# Tuning a minibinder against a Lactococcus PTS transporter EIIB component

The starting design is a 90-residue minibinder that lays its first two helices against the EIIB component of a PTS system transporter from Lactococcus. All structures and binding effects described here come from computational prediction, and none has been measured in a laboratory.

Target sequence: MLQIGLFCTTSLSGTILIGLLKEKIKDFEKEIKVMSFPLSEVLMVGKDCDCILLSPQARFNYQKIKKEFSDEKLIMIPAEDFVSDDVSRIAEAIKAKLK

Starting binder: SNDVYDFDVDEAIRVLRILIRGQAKRVVKLGLSEETLREIAYEDVYDIMWGYLEEPDYTDEEKELVKKIVKKLKKKATELVPKNWKEFAN

Computed backbone of the complex, before any changes:
């Protein structure tokens, strides 16, 4: 089972995005668990994730986050994709990191 | 570490505009309140500034600058949620 963490404090956007992503990737060959966490938890909780999805606000802290995690795990979500009901680009990025 | 003197306020405002307008569409669709959208907008500001607010090595001058930036971004976030915000969601 692979763990994807979405690091975003805004619970409404996080809940919606998690639901859309779960539906988009439900047929992926590996079992995937997708959960959201406050951004403040990324340095600790991110260590247990196979993929770390960063909400757009996190770009202003990216250098701090990048010191702790390989680029291989990190996906910085563009603001336009974060608020879109079309999560195809995020789902493709996730699949590329997890293959 | 973060360099607060190089913080790009204009880029932060650009990101806030995109986020708040997209979030407004969701708030309207779900029948949620203006206060909920305002709370979300403030959460966006604190997420933007998270590392700057938690930097242990900042001088008092740097900490004061962080506070000024947060105040400016919260003011802009409020302006981005005007009383006619539902019109942006359609």
């Amino acid at each position: 089972m692979l763990q994807i963490g979405l690091f975003c404090t805004t619970s409404l956007s996080g809940t919606i995005l998690i639901g859309l992503l779960k539906e988009k990737i439900k047929d992926f060959e590996k079992e995937i668990k997708v959960m959201s966490f406050p951004l403040s938890e990324v340095l600790m909780v991110g260590k247990d994730c196979d993929c770390i999805l960063l909400s757009p606000q996190a770009r202003f802290n990216y250098q701090k986050i990048k010191k702790e995690f390989s680029d291989e795990k990190l996906i910085m979500i563009p603001a336009e994709d974060f608020v879109s009901d079309d999560v195809s680009r995020i789902a493709e990025a996730i699949k590329a990191k997890l293959k | 570490s973060n360099d607060v003197y190089d913080f790009d306020v204009d880029e932060a405002i650009r990101v806030l505009r995109i986020l708040i307008r997209g979030q407004a569409k969701r708030v309207v669709k779900l029948g949620l309140s203006e206060e909920t959208l305002r709370e979300i907008a403030y959460e966006d500001v604190y997420d933007i500034m998270w590392g700057y607010l938690e930097e242990p090595d900042y001088t008092d001058e740097e900490k004061e600058l962080v506070k000024k930036i947060v105040k400016k971004l919260k003011k802009k976030a409020t302006e981005l949620v005007p009383k006619n915000w539902k019109e942006f969601a359609n």

Binder helix 1 runs from target R59 and F60, past A79 and E80, to I16 and V83. Helix 2 crosses target T9, T10, Q57 and N61, and sets its W50 beside target L39, V42, L43 and I65.

Each round makes substitutions in the binder and compares the result with the reference, the best design up to that point. The starting design is the first reference.

## Helix 1 and the loops

Q: Round 1 is R26→V + E43→D. R26, in helix 1, lies against target I16 and V83, hydrogen-bonds to the backbone of F82 and S84, and pairs with D85. E43, in helix 2, grazes target T9 and T10. What happens?

A: The pair is predicted to be tolerated, and the reference stays. V26 meets target L12 and I16, while D43 only brushes T10. Nonpolar contact may compensate for arginine's polar bonds.

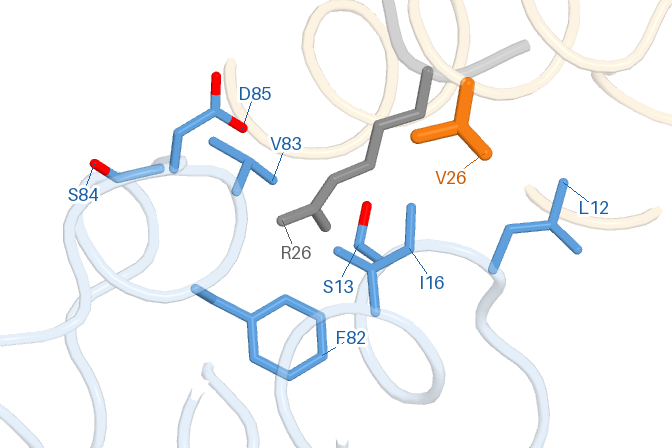
R26→V near target L12, I16, V83 and D85, with the old side chain gray, the new one orange and target residues blue. Throughout, dashed lines are the polar contacts of just the one model drawn; only those that persist from model to model count as bonds in the text.

Q: Round 2 makes N2→L + L32→I, both in loops. N2 skims target F60, N61 and K64, and L32 touches target L12. Does binding change?

A: The predicted effect is neutral, so neither is kept. L2 settles against target K64 and I32 still meets L12, modest changes that seem to matter little.

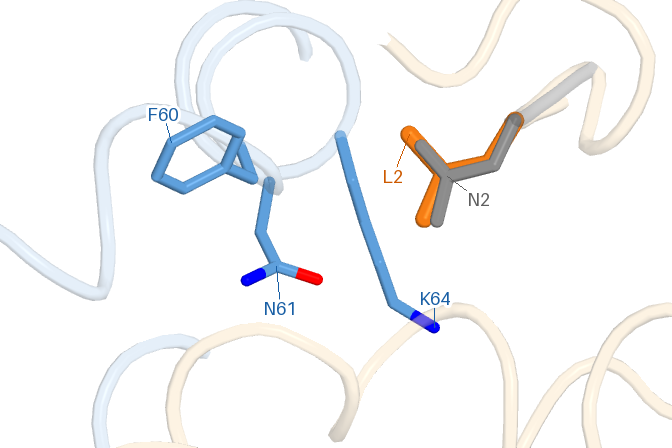
N2→L beside target F60, N61 and K64.

## Around target F60 and N61

Q: Round 3 tries I18→K + I48→N. I18, in helix 1, rests on target A79 and E80, and I48, in helix 2, on target Q57 and F60. How does it fare?

A: The variant is expected to be a weaker binder and is dropped. K18 forms a salt bridge with target E80, and N48 hydrogen-bonds to Q57. Polar groups pay a price for leaving water, and these bonds may not repay it.

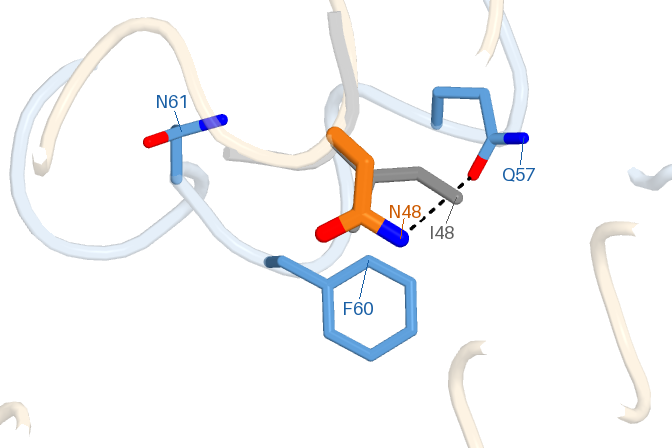
I48→N with target Q57, F60 and N61.

Q: Round 4 combines N2→Q + G22→E + Y52→V. N2 and helix 1's G22 lightly touch the target, the latter at V83. Y52, in helix 2, hydrogen-bonds to the backbone of target F60. What follows?

A: The predicted effect is strongly negative, and the reference stands. Q2 grazes target K64, E22 meets V83, and V52 only brushes N61. The lost tyrosine bond and a charge beside nonpolar V83 are both plausible causes.

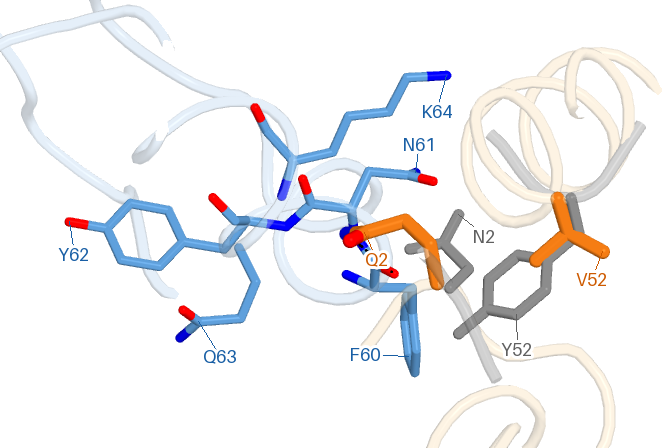
N2→Q + Y52→V near target F60, N61 and K64.

Q: Round 5 is R26→V + G51→S. R26 reaches target I16 and the F82 to D85 stretch. G51, in helix 2, makes a backbone hydrogen bond with target N61. What is the result?

A: The pair is predicted to be damaging and is discarded. V26 again meets target L12 and I16, while S51 adds a hydrogen bond to N61 and contact with K64. Since R26→V was tolerated in round 1, suspicion falls on serine, which may crowd a close approach.

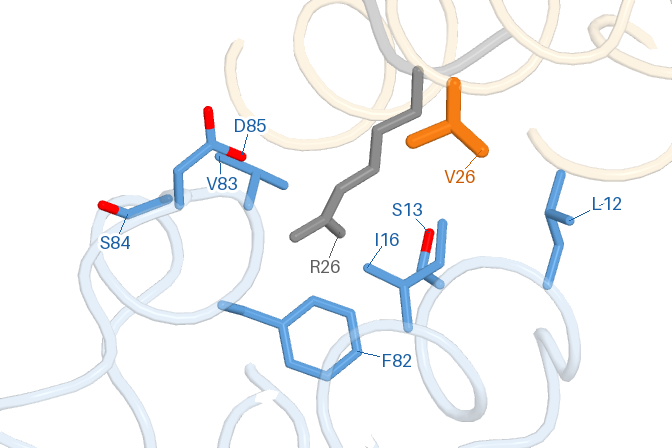
R26→V among target L12, I16, F82 and V83.

## Around target Q57

Q: Round 6 makes A12→F + L19→E + D47→Y. In helix 1, A12 touches target F60, and L19 covers P56, Q57 and A79. In helix 2, D47 hydrogen-bonds to target T9. How does the design respond?

A: A much weaker binder is expected, so nothing is kept. F12 reaches target Q57, E19 shifts to F82 and V83, and Y47 meets T9 and P38 without the hydrogen bonds. Added bulk and a charge replacing leucine probably disrupt the central fit.

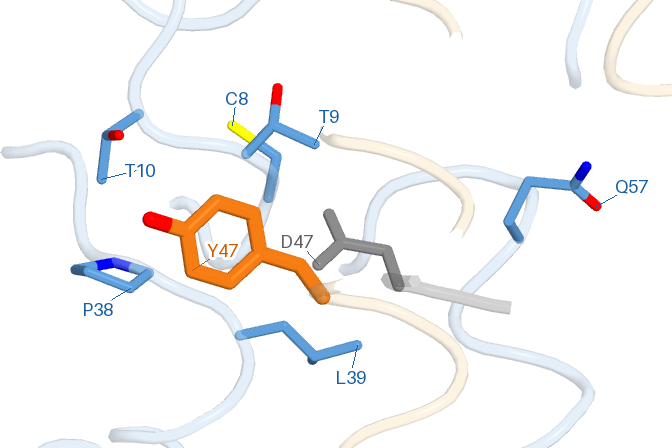
D47→Y near target T9, P38, L39 and Q57.

Q: Round 7 brings N2→L + I48→M + A89→S. N2 skims the target near K64, I48 lies on target Q57 and F60, and A89, in helix 3, has no lasting contact. What changes?

A: The predicted effect is positive, and this becomes the reference. L2 lies against target N61 and K64, M48 keeps isoleucine's partners, and S89 stays clear. Flexible methionine may fit better, especially as N2→L brought no gain in round 2, but its contribution is not isolated.

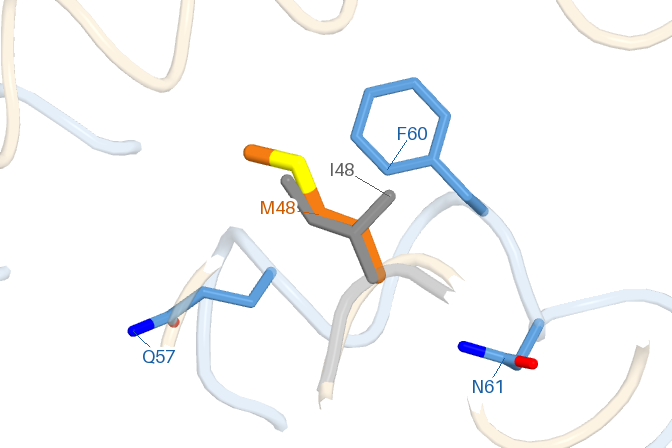
I48→M against target Q57, F60 and N61.

Q: Round 8 tests R38→L + D44→I, both in helix 2. R38 makes no steady contact, while D44 touches and hydrogen-bonds to target Q57. What is the outcome?

A: The pair is predicted to be advantageous and joins the round 7 substitutions in the new reference. L38 stays off the target, and I44 rests on Q57. Binder D47 now hydrogen-bonds to target Q57, and binder Q23 to target S13. Removing a charge next to the interface may help, though L38 could contribute indirectly.

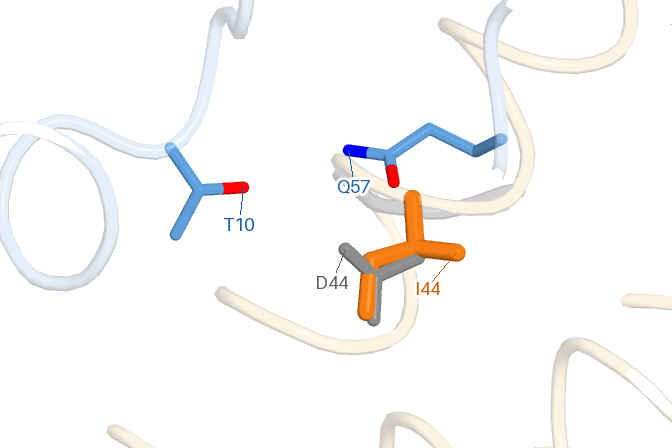
D44→I beside target T10 and Q57.

## Target R59, F60 and their neighbours

Q: Round 9 is E11→K + Q23→L + K74→R. In helix 1, E11 touches target F60 and forms a salt bridge with R59, and Q23 hydrogen-bonds to target S13. K74, in helix 3, is off the interface. What happens?

A: Predicted binding is essentially unchanged, as is the reference. K11 lies along target R59 and F60 despite the like charge, L23 meets V83, and R74 stays clear. Binder R26 gains polar bonds, which might offset those lost.

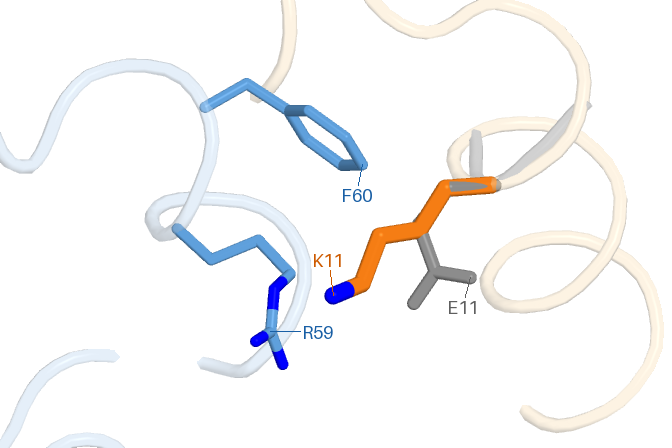
E11→K next to target R59 and F60.

Q: Round 10 pairs S1→W + Y52→V. S1, at the tip of the opening loop, grazes target K67. Y52 lies against target F60 and bonds to its backbone. How does this fare?

A: The pair is predicted to be severely damaging and is rejected. W1 takes over binder L2's contact with target K64, and V52 loses steady contact altogether. Both variants carrying Y52→V fall sharply, suggesting that the tyrosine's reach and hydroxyl matter.

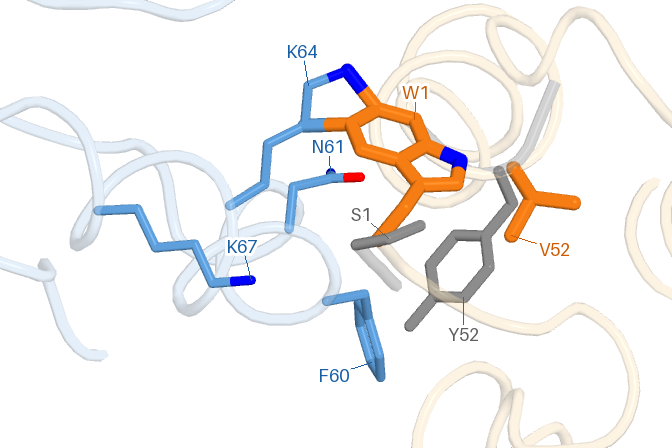
Y52→V + S1→W around target F60, K64 and K67.

Q: Round 11 makes V15→A + I18→V + E43→R. In helix 1, V15 meets target P56, R59 and F60, and I18 meets A79 and E80. E43 skims target T9 and T10. What follows?

A: The predicted effect is negative, and the reference holds. A15 keeps only target F60 and V18 only A79, while R43 reaches T10. The shorter side chains probably leave helix 1 less snugly seated.

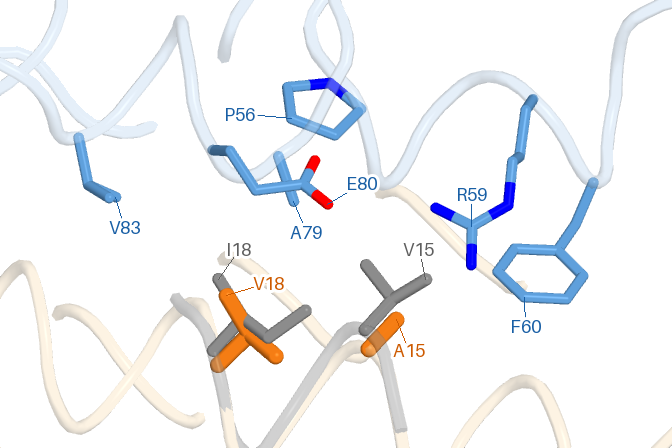
V15→A + I18→V facing target P56, R59, F60, A79 and E80.

Q: Round 12 tries V27→K + G51→L. V27, in helix 1, brushes target L12, and G51 bonds through its backbone to target N61. What is the result?

A: This variant is expected to be a far weaker binder and is set aside. K27 has no steady partner. L51 presses on target N61 and K64, and binder W50 loses contact with N61. As with serine, a side chain at 51 seems to get in the way.

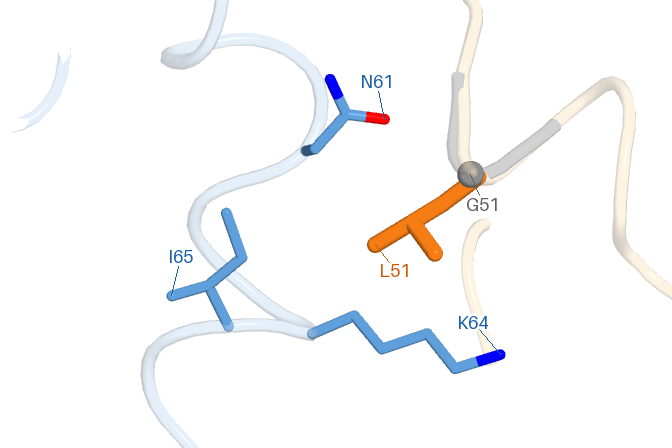
G51→L beside target N61, K64 and I65.

Q: Round 13 is E11→K + E43→S. E11 pairs with target R59, and E43 lightly touches target T9 and T10. Does binding shift?

A: Both together are predicted to be tolerated, without replacing the reference. K11 keeps target F60, and S43 hydrogen-bonds to T10. That bond may balance the lost salt bridge, or neither may matter much.

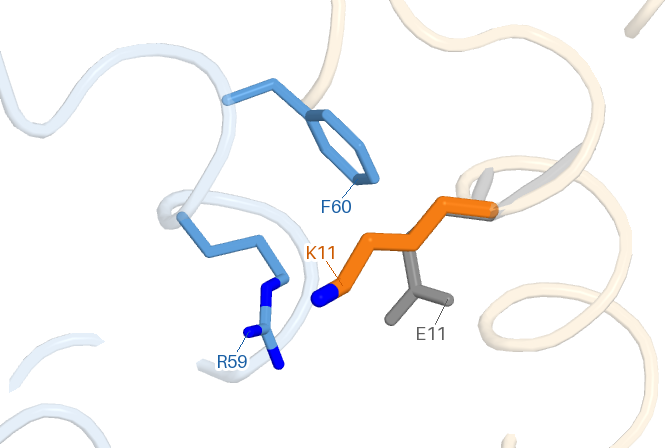
E11→K with target R59 and F60.

Q: Round 14 combines E11→K + W85→Y. E11 meets target R59 and F60, whereas W85, in helix 3, has no lasting target contact. What changes?

A: The predicted effect is neutral, so the reference remains. K11 rests on target R59 and F60, and Y85 stays away. With the second substitution off the interface, this is good evidence that the salt bridge is dispensable, perhaps because water competes for it.

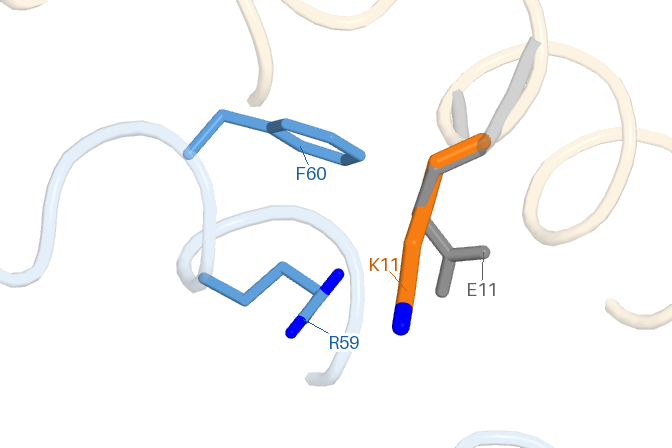
E11→K alongside target R59 and F60.

Q: Round 15 makes F7→Y + V15→W + M48→T. All three touch target F60, with F7 coming from the opening loop. V15 also meets target P56 and R59, and M48 meets Q57. How does the design respond?

A: The set is predicted to be highly damaging and is dropped. Y7 keeps target F60, W15 trades P56 for A79, and T48 loses Q57. Binder I18 also comes away from target A79 and E80, suggesting that tryptophan props helix 1 up, though the shorter threonine may share the blame.

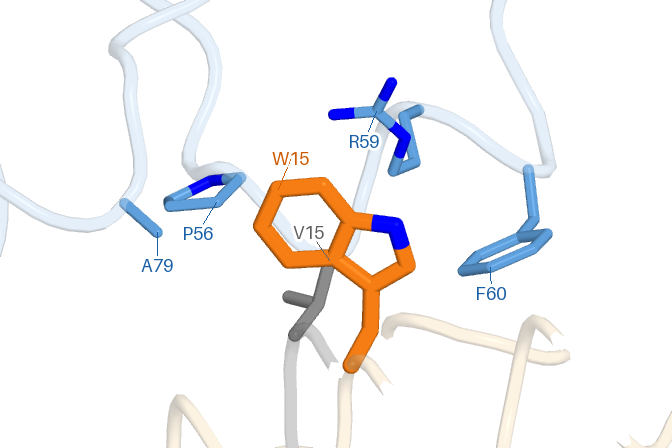
V15→W among target P56, R59, F60 and A79.

Q: Round 16 tests E11→K + Q23→L, at the residues bonded to target R59 and S13 respectively. What is the outcome?

A: The variant is expected to bind about as well as the reference, which is retained. K11 keeps target F60, and L23 lies against S13 and V83. The match with round 9 implies that K74→R made little difference there.

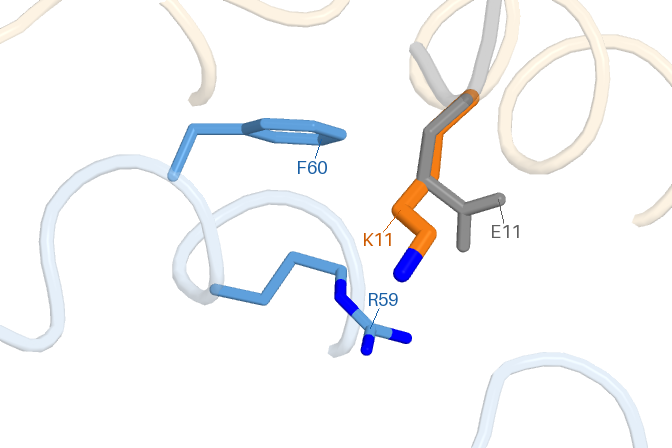
E11→K near target R59 and F60.

Q: Round 17 brings L2→Y + E11→L + R26→K. L2 touches target K64, and E11 meets R59 and F60. R26 lies on target I16 and V83 and bonds to the F82 backbone. What happens?

A: The predicted effect is negative, and none is kept. Y2 loses steady contact, L11 rests on target R59 and F60, and K26 retains only I16. Small losses may add up, but each position has accepted other residues, so the contacts give no clear explanation.

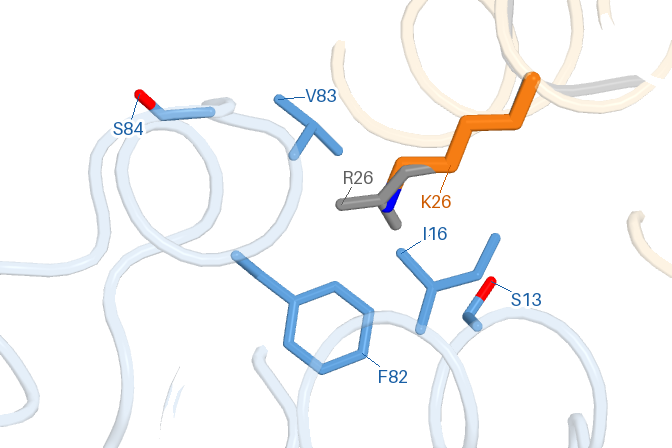
R26→K near target I16, F82 and V83.

## Helix 2 along target T10 and L39

Q: Round 18 is A12→V + I40→V + W50→N. A12 touches target F60. In helix 2, I40 touches target T10, and W50 spans L39, S40, V42, L43, N61, K64 and I65. What follows?

A: A much weaker binder is expected, and the variant is discarded. V12 and V40 keep the same partners, but N50 reaches only target L39. Uncovering this largely hydrophobic patch is the likeliest cause.

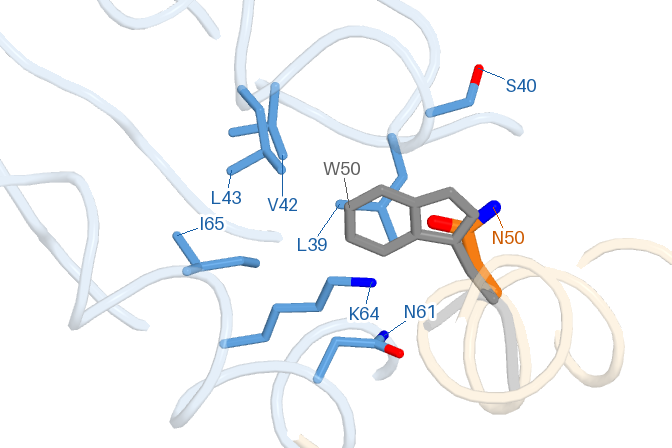
W50→N facing target L39, V42, L43 and I65.

Q: Round 19 pairs I40→Q + K72→L. I40 rests on target T10, and K72, in helix 3, is off the interface. How does it fare?

A: The pair is predicted to be tolerated, leaving the reference in place. Q40 moves to target L12, and L72 stays clear. Position 40 appears able to accommodate a polar side chain.

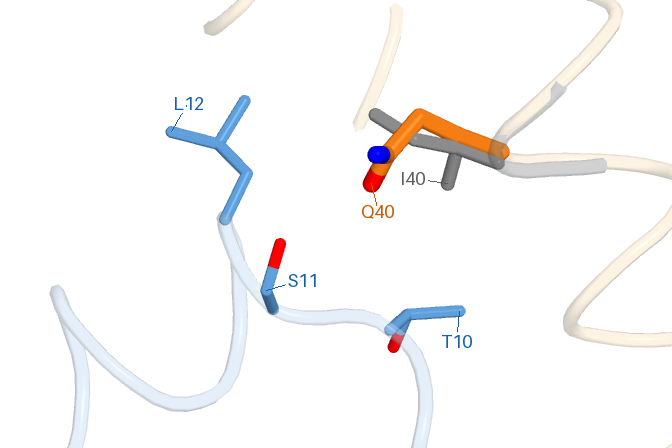
I40→Q beside target T10, S11 and L12.

## What this target wants from a binder

The best design is the round 8 reference, carrying N2→L + R38→L + D44→I + I48→M + A89→S. It is expected to be a stronger binder than the start, and its interface is modelled with confidence.

Final binder: SLDVYDFDVDEAIRVLRILIRGQAKRVVKLGLSEETLLEIAYEIVYDMMWGYLEEPDYTDEEKELVKKIVKKLKKKATELVPKNWKEFSN

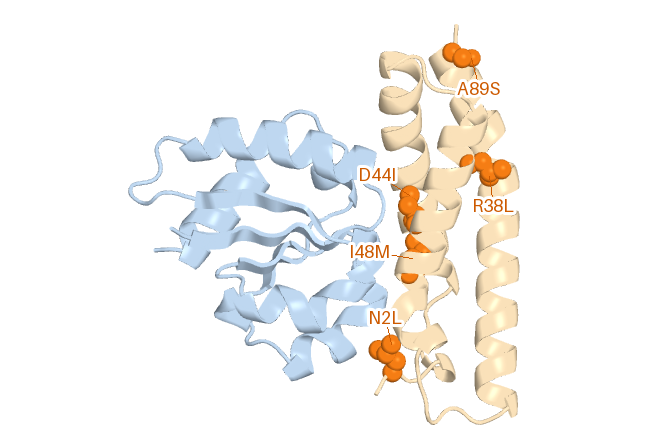
The final complex, with the target pale blue, the binder pale orange and side chains that differ from the start as orange spheres.

Because substitutions came in groups, advice on single positions is inferred. On helix 2, the predictions favor a large aromatic, W50, over the target's L39, V42, L43 and I65 patch, glycine at 51 against target N61, and Y52 bonded to the backbone of target F60. Around target Q57 they favor nonpolar I44 and M48, with D47 supplying hydrogen bonds to target T9 and Q57.

On helix 1, they favor a small A12 and medium-sized hydrophobic V15, I18 and L19 across target P56, F60 and A79. Binder positions 11, 23, 26, 40 and 43 allow some variation, and the salt bridge to target R59 appears optional.

The predictions argue against adding a side chain at 51, shrinking W50 or Y52, making V15 much larger or smaller, and putting polar groups at 18, 19 or 48. An extra hydrogen bond or salt bridge seems a poor exchange for a close nonpolar fit.